Designing a minibinder against inosine-5'-monophosphate dehydrogenase

The target was a bacterial inosine-5'-monophosphate dehydrogenase, an enzyme of guanine nucleotide synthesis, and the sequence used may cover just one domain. Its site consisted mainly of helices and their adjoining loops.

Target sequence: MRISDVLRRKGTEVATVPPGTSVRDLLAVLAEHNIGAAVVSPDGAAIAGIVSERDVVRRLNERGAALLDAPVSQIMTAEVRTCAPGDQVDDLRRTMTEHRIRHLPVVDGGRLAGIVSIGDVVKSAIDALESEREHLVDYIQRAP

Starting binder, 78 residues: QSPAEAERAARLAEKRALLRKALEEYPDDPEGFLAVLEEVPELFGGNPRALVKVLARALEDGDVDFDEVKGVIRSFLQ

Modelled complex:
Amino acid sequence: MRISDVLRRKGTEVATVPPGTSVRDLLAVLAEHNIGAAVVSPDGAAIAGIVSERDVVRRLNERGAALLDAPVSQIMTAEVRTCAPGDQVDDLRRTMTEHRIRHLPVVDGGRLAGIVSIGDVVKSAIDALESEREHLVDYIQRAP
Amino acid sequence: QSPAEAERAARLAEKRALLRKALEEYPDDPEGFLAVLEEVPELFGGNPRALVKVLARALEDGDVDFDEVKGVIRSFLQ
């Protein structure tokens, strides 16, 4: 199973915000789209960083209400690991777990093509194992 | 300062006191605490319901714990 299969099932939608977007406006985007992370991008295709609900909560704890008016570039993770549509789901699951990555942008041809969460990747891996089990059971139970 | 501004300031101070009390009354009850936050959106400015929704989602997903959520609110009350 490849990441392209995961995107086909979950969709390719990814929220992006410009680096100068305020944390206040980022919160509105996360709430409106019911998502846990957004890609920071100047043009919707290049990746400057990633920012999550966890990042916002932790920085609000540190800096208080003044953070709401700061640009998201101040709290984003600028060194973003990405994946490709052709990557294997099990390989990515291991990488995400090992490096504690919860969200991973998908890049195709140098352009942002989607985003996957560790939950998306784990669910796809479980579904694939269940499908293989069903095929094996059907093979064993073939009529004479 | 106008009478309307003084009245608004008094209501805001009352709502800040409500949140301080909620921090004491719901030490281990995230749902109860978040319900109180929804009653005082004015304290967070702009789109205050967005902050509450983000906090609730982050708790539900296990991205943060309740102490971190309370810490955010304490930082706004200072």

The binder began with its third and fourth helices, and the loop between them, facing the site. Each variant was made from the running best and compared with it. All structures and effects came from computer prediction, and none was confirmed by experiment.

1. Due to leucine 51 to phenylalanine and serine 75 to glycine, the predicted interaction was undermined. In the third helix, Phe51 kept the contact with target Leu27 and also reached target Leu60. In the fourth, Gly75 lost serine's hydrogen bond to the backbone of target Leu60, and binder Ala50 also left target Leu27. Either replacement could have been responsible.

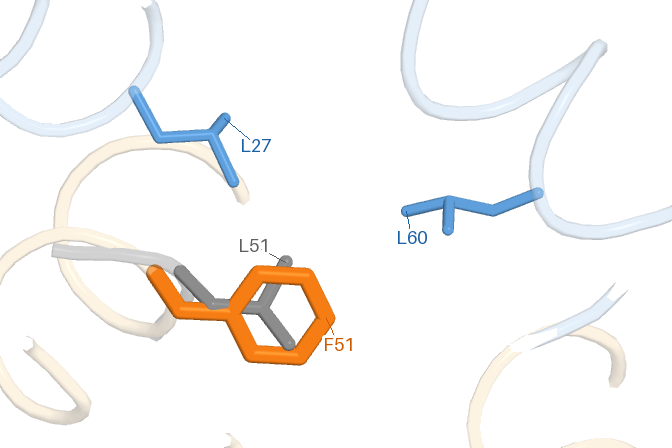
Leucine 51 to phenylalanine beside target Leu27 and Leu60, with the old side chain in gray, the new in orange and target residues in blue. Dashes in these pictures mark polar contacts in a single prediction; the text counts only contacts that most of the models share.

2. With arginine 57 to lysine and phenylalanine 76 to leucine, the binder was predicted to hold the target about as well as the running best. Lys57, in the third helix, still lay against target Asn34 and Ile35, but lacked arginine's hydrogen bonds to Asn34 and salt bridge to target Glu53. Leu76, in the fourth, touched target Ala65 but no longer Leu60 or Leu68. A new contact between binder Val54 and target Ala31 may have partly compensated.

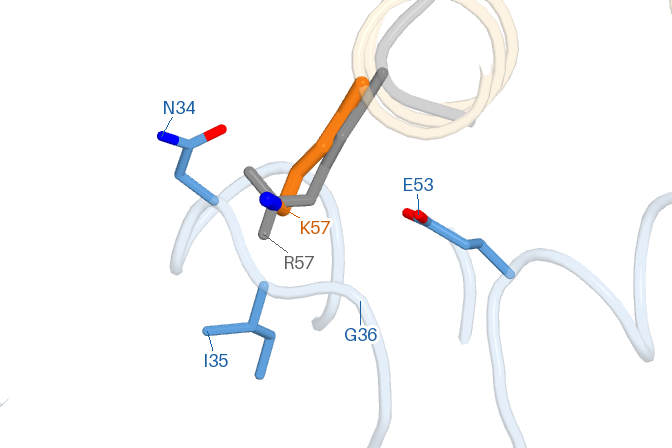
Arginine 57 to lysine, with target Asn34, Ile35 and Glu53.

3. With leucine 55 to isoleucine and phenylalanine 76 to asparagine, the modelled interaction suffered severely, and no reliable bound arrangement emerged. Leu55, in the third helix, had only grazed target Val57, whereas Phe76 had covered target Leu60, Ala65 and Leu68. Polar asparagine suits that nonpolar patch poorly, though β-branched isoleucine may also have disturbed its helix.

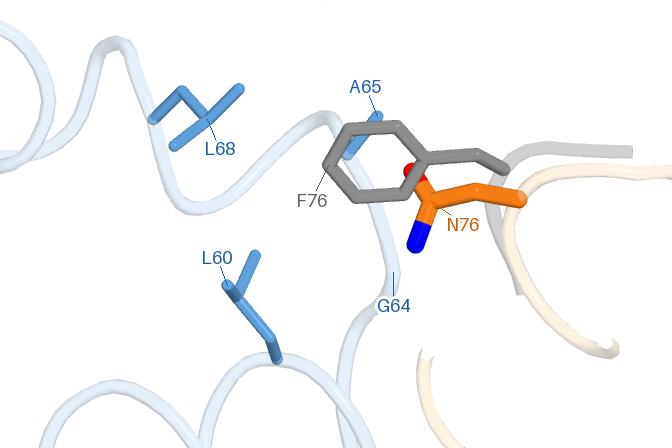
Phenylalanine 76 to asparagine, with target Leu60, Ala65 and Leu68.

4. The computed effect of glycine 45 to arginine and aspartate 63 to leucine, both in loops, was roughly neutral. Arg45 gained a backbone hydrogen bond with target Arg24, a contact with target Ala66 and a salt bridge with target Asp69. Leu63 removed a negative charge near target Glu53 and traded the salt bridge to target Arg102 for a backbone hydrogen bond with target Arg54. Binder Arg57 lost several contacts, so gains and losses may have cancelled.

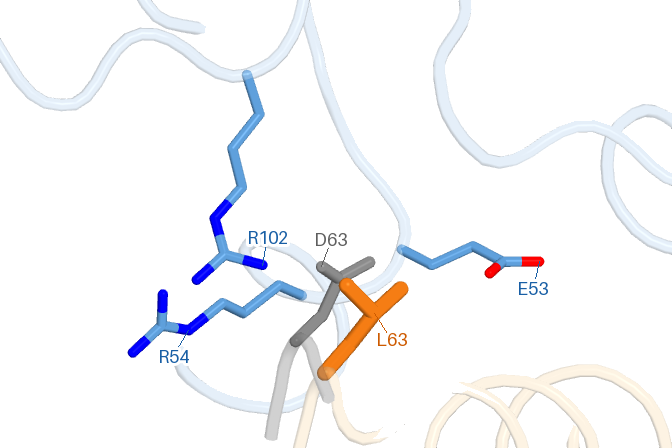
Aspartate 63 to leucine, with target Glu53, Arg54 and Arg102.

5. For valine 64 to serine, predicted binding was weaker than that of the running best. This loop valine had rested against target Arg54 and Val57, while serine only brushed Val57. The small polar side chain probably left that surface poorly covered.

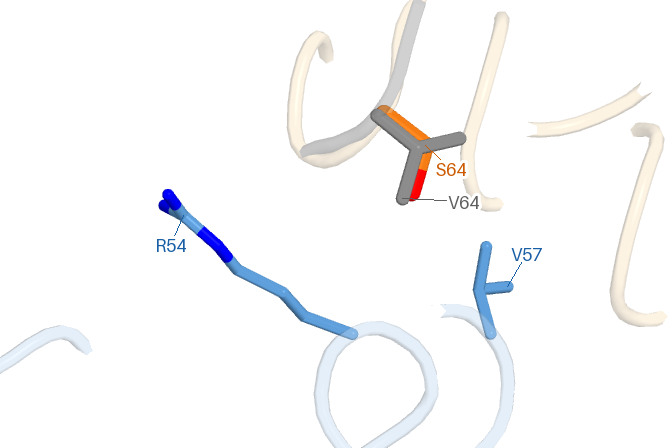
Valine 64 to serine, with target Arg54 and Val57.

6. Due to lysine 15 to tyrosine and aspartate 63 to asparagine, the predicted interaction was reinforced, and this variant became the running best. Position 15, in the first helix, made no lasting target contact either way. Neutral Asn63 hydrogen-bonded to target Arg102 in place of the salt bridge, and added a backbone hydrogen bond with target Arg54. Keeping a polar partner for Arg102 without repelling target Glu53 plausibly helped, although Tyr15 may have contributed indirectly.

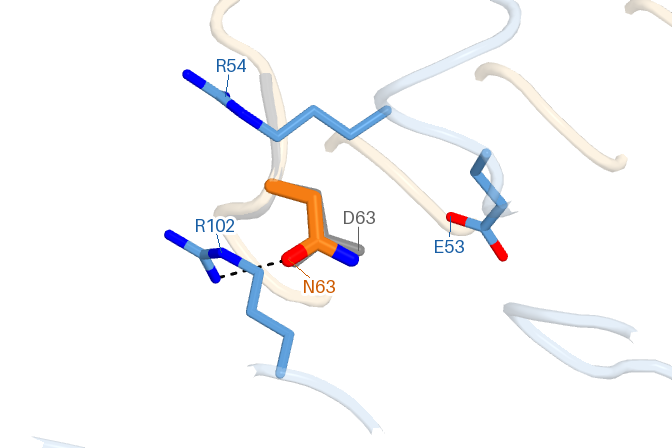
Aspartate 63 to asparagine, with target Glu53, Arg54 and Arg102.

7. With asparagine 47 to valine, the binder was predicted to grip the target more tightly, and Val47 was carried forward alongside Tyr15 and Asn63. The loop asparagine had skimmed target Ala28, and valine made no persistent contact. Nearby, however, binder Pro48, Ala50 and Leu51 gained packing against target Leu68, Ala28 and Leu60, respectively, while binder Phe44 and Ala58 lost backbone hydrogen bonds. The replacement seems to have reseated its neighbors on the nonpolar surface.

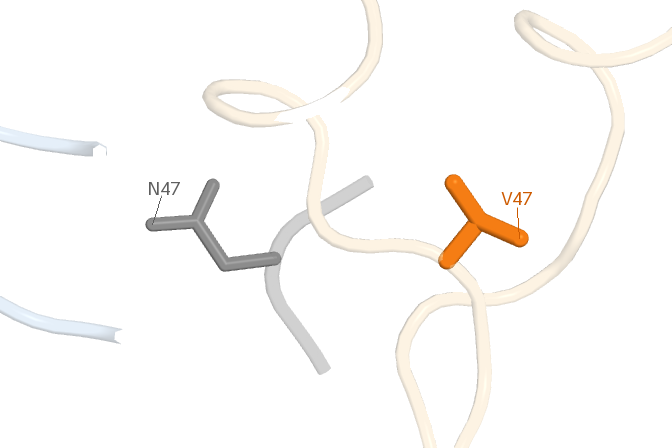
Asparagine 47 to valine, with the old binder laid onto the new pose and no target residue near enough to draw.

8. With glycine 45 to proline and asparagine 63 to aspartate, the modelled interaction suffered. Neither residue at position 45 held a target contact. Asn63 had by now also hydrogen-bonded to target Glu53, and aspartate replaced that bond with like-charge repulsion while restoring the salt bridge to target Arg102. The cost could not be divided between the replacements.

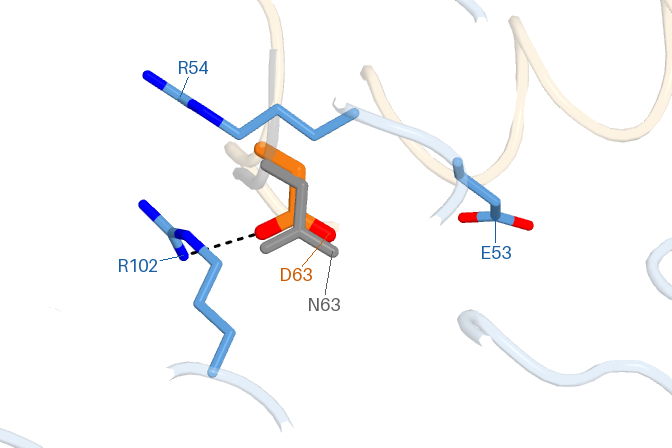
Asparagine 63 to aspartate, with target Glu53, Arg54 and Arg102.

9. The computed effect of tyrosine 15 to arginine and asparagine 63 to aspartate was detrimental. Position 15 stayed out of contact, Asp63 again set its charge beside target Glu53, and binder Phe76 lost touch with target Gly64. This fitted a preference for asparagine at position 63 without isolating it, since Tyr15 was also removed.

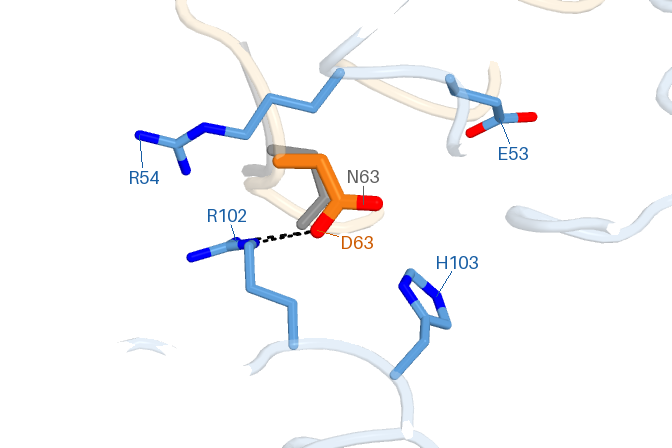
Asparagine 63 to aspartate, with target Glu53, Arg54, Arg102 and His103.

10. For alanine 58 to histidine and serine 75 to histidine, predicted binding was far weaker than that of the running best. In the third helix, His58 lay against target Arg54, whereas alanine had touched target Glu53. His75 hydrogen-bonded to the backbone of target Asn61 instead of Leu60, and reached target Gly64. Binder Asn63 and Glu68 each lost a hydrogen bond. Despite some added packing, one or both rings may have been too bulky to preserve the fit.

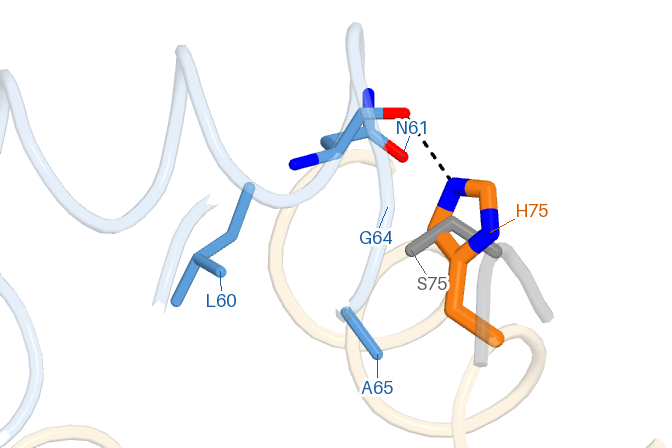
Serine 75 to histidine, with target Leu60, Asn61 and Gly64.

11. Due to arginine 49 to glutamate, the predicted interaction was undermined. This third-helix position made no stable target contact with either charge, and the contacts did not explain the loss.

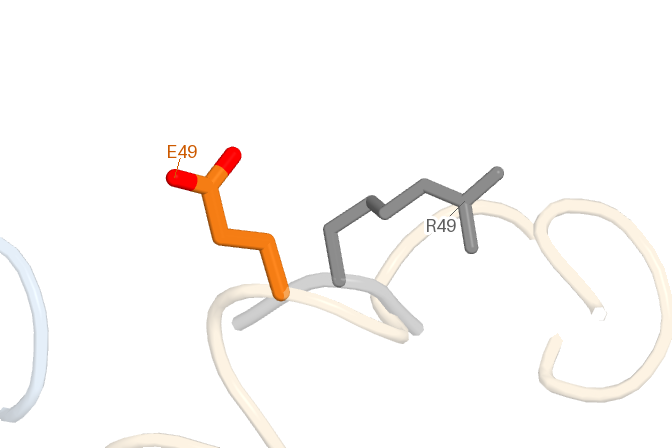
Arginine 49 to glutamate, with no target residue near enough to draw.

12. With glycine 45 to proline alone, the binder was predicted to hold the target more loosely. Proline made no lasting contact, but binder Ser75 lost its hydrogen bond to target Leu60, and binder Phe76 left target Gly64. A stiffer loop may have shifted the binder. Proline could therefore also account for the decline in variant 8.

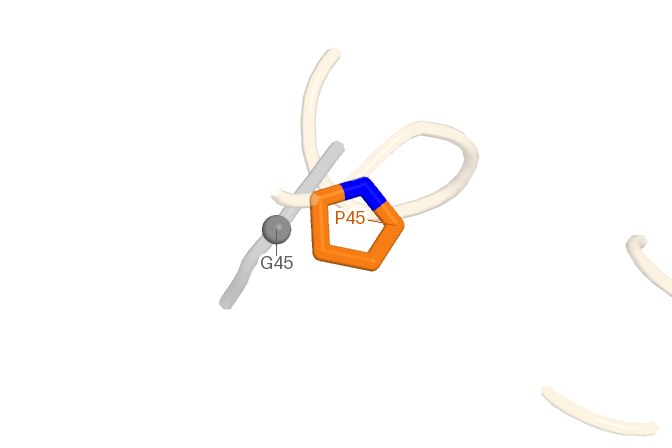
Glycine 45 to proline, with the old binder laid onto the new pose and no target residue near enough to draw.

13. With valine 64 to leucine, the modelled interaction was essentially unaffected. Leucine kept the contact with target Val57 and extended to target Arg54, which also formed a salt bridge with binder Glu68, while binder Phe76 lost target Gly64. Taken with the serine result, this suggested that nonpolar character mattered more than exact size.

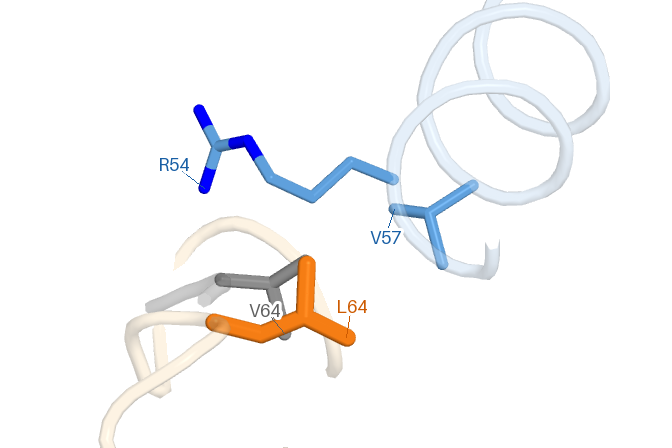
Valine 64 to leucine, with target Arg54 and Val57.

14. The computed effect of glutamate 68 to glutamine was about neutral. Both residues made a backbone hydrogen bond with target Asn61 from the fourth helix. Glutamate's starting salt bridge to target Arg58 was already absent in the running best, so its charge apparently added little.

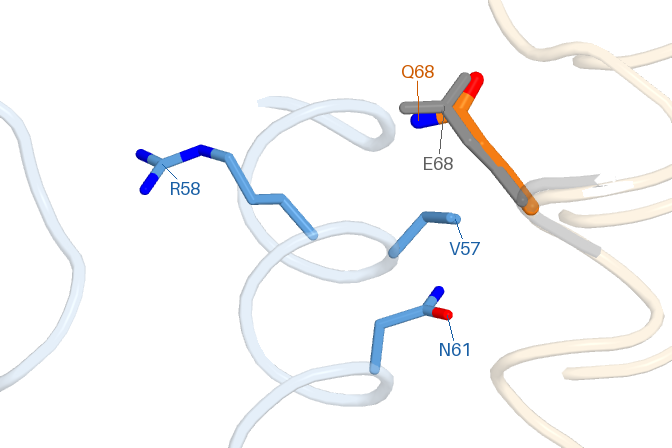
Glutamate 68 to glutamine, with target Val57, Arg58 and Asn61.

15. For leucine 55 to lysine, predicted binding was far weaker than that of the running best, and the binder could not be placed with confidence. Leucine's marginal contact with target Val57 hardly explained so large a loss. It may instead have supported the binder's own core, where a charge would be costly.

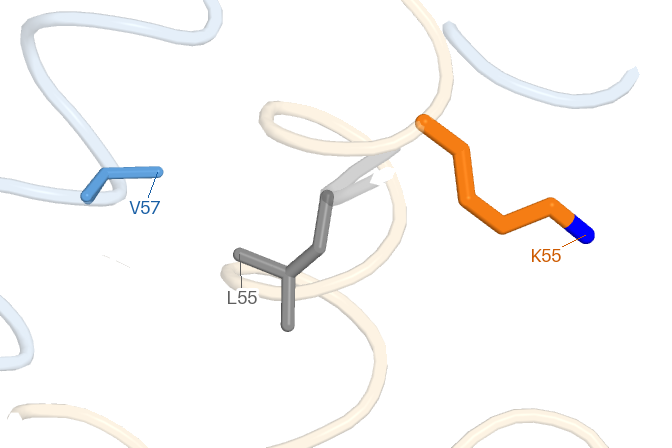
Leucine 55 to lysine near target Val57, with the variant laid onto the earlier design's pose.

16. Due to alanine 50 to isoleucine, the predicted interaction was undermined. Both side chains met target Leu27 and Ala28 from the third helix. The extra bulk reached no new partner and may have crowded a close fit.

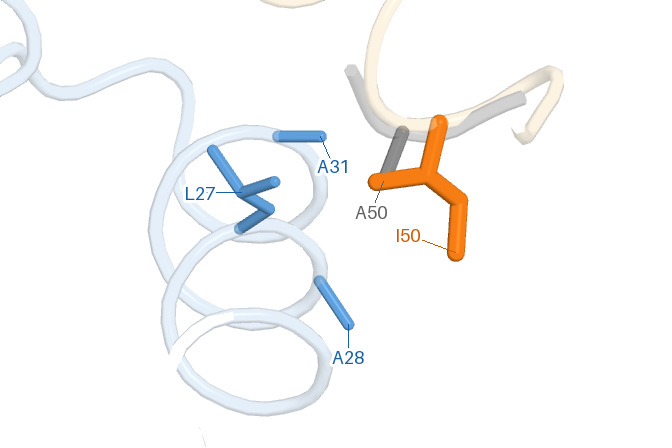
Alanine 50 to isoleucine, with target Leu27, Ala28 and Ala31.

17. With arginine 57 to threonine and glutamate 68 to tryptophan, the binder was predicted to bind much more loosely, and no dependable complex was obtained. Arg57 had spanned target Asn34, Ile35 and Glu53. Threonine probably lacked the reach that lysine had partly preserved, but bulky tryptophan near target Asn61 could also have been responsible.

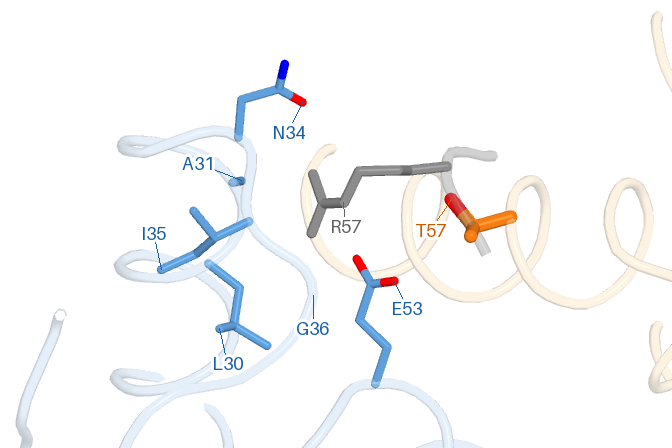
Arginine 57 to threonine, with target Asn34, Ile35 and Glu53.

The overall best was variant 7, carrying lysine 15 to tyrosine, asparagine 47 to valine and aspartate 63 to asparagine. Its interface was modelled with confidence, and its predicted binding was far stronger than that of the starting design.

Final sequence: QSPAEAERAARLAEYRALLRKALEEYPDDPEGFLAVLEEVPELFGGVPRALVKVLARALEDGNVDFDEVKGVIRSFLQ

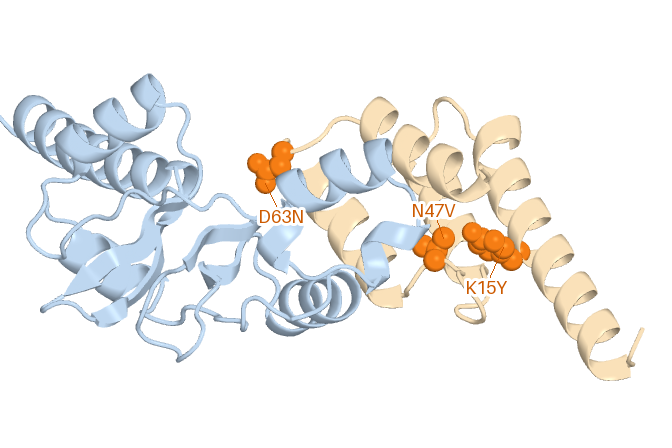
The final complex, with the target in pale blue, the binder in pale orange and the side chains that differ from the start as orange spheres.

Against this target, the predictions favored close nonpolar packing over Leu27, Ala28, Ala31, Val57, Leu60 and Leu68. Binder Pro48, Ala50, Leu51, Val54, Val64, Val72 and Phe76 supplied it, apparently helped by Val47 from outside the interface. Position 50 preferred a small side chain, and position 64 accepted valine or leucine. Among the polar contacts, the evidence came mostly from paired replacements and pointed to a long, positive side chain at 57 for target Asn34 and Glu53, a neutral amide at 63 between target Glu53 and Arg102, and serine at 75 for the backbone of target Leu60. Position 68 accepted glutamate or glutamine.

The predictions disfavored proline at binder position 45, glutamate at 49, isoleucine at 50, serine at 64 and especially lysine at 55. Less certainly, they argued against aspartate at 63, histidine at 58 or 75, and asparagine at 76.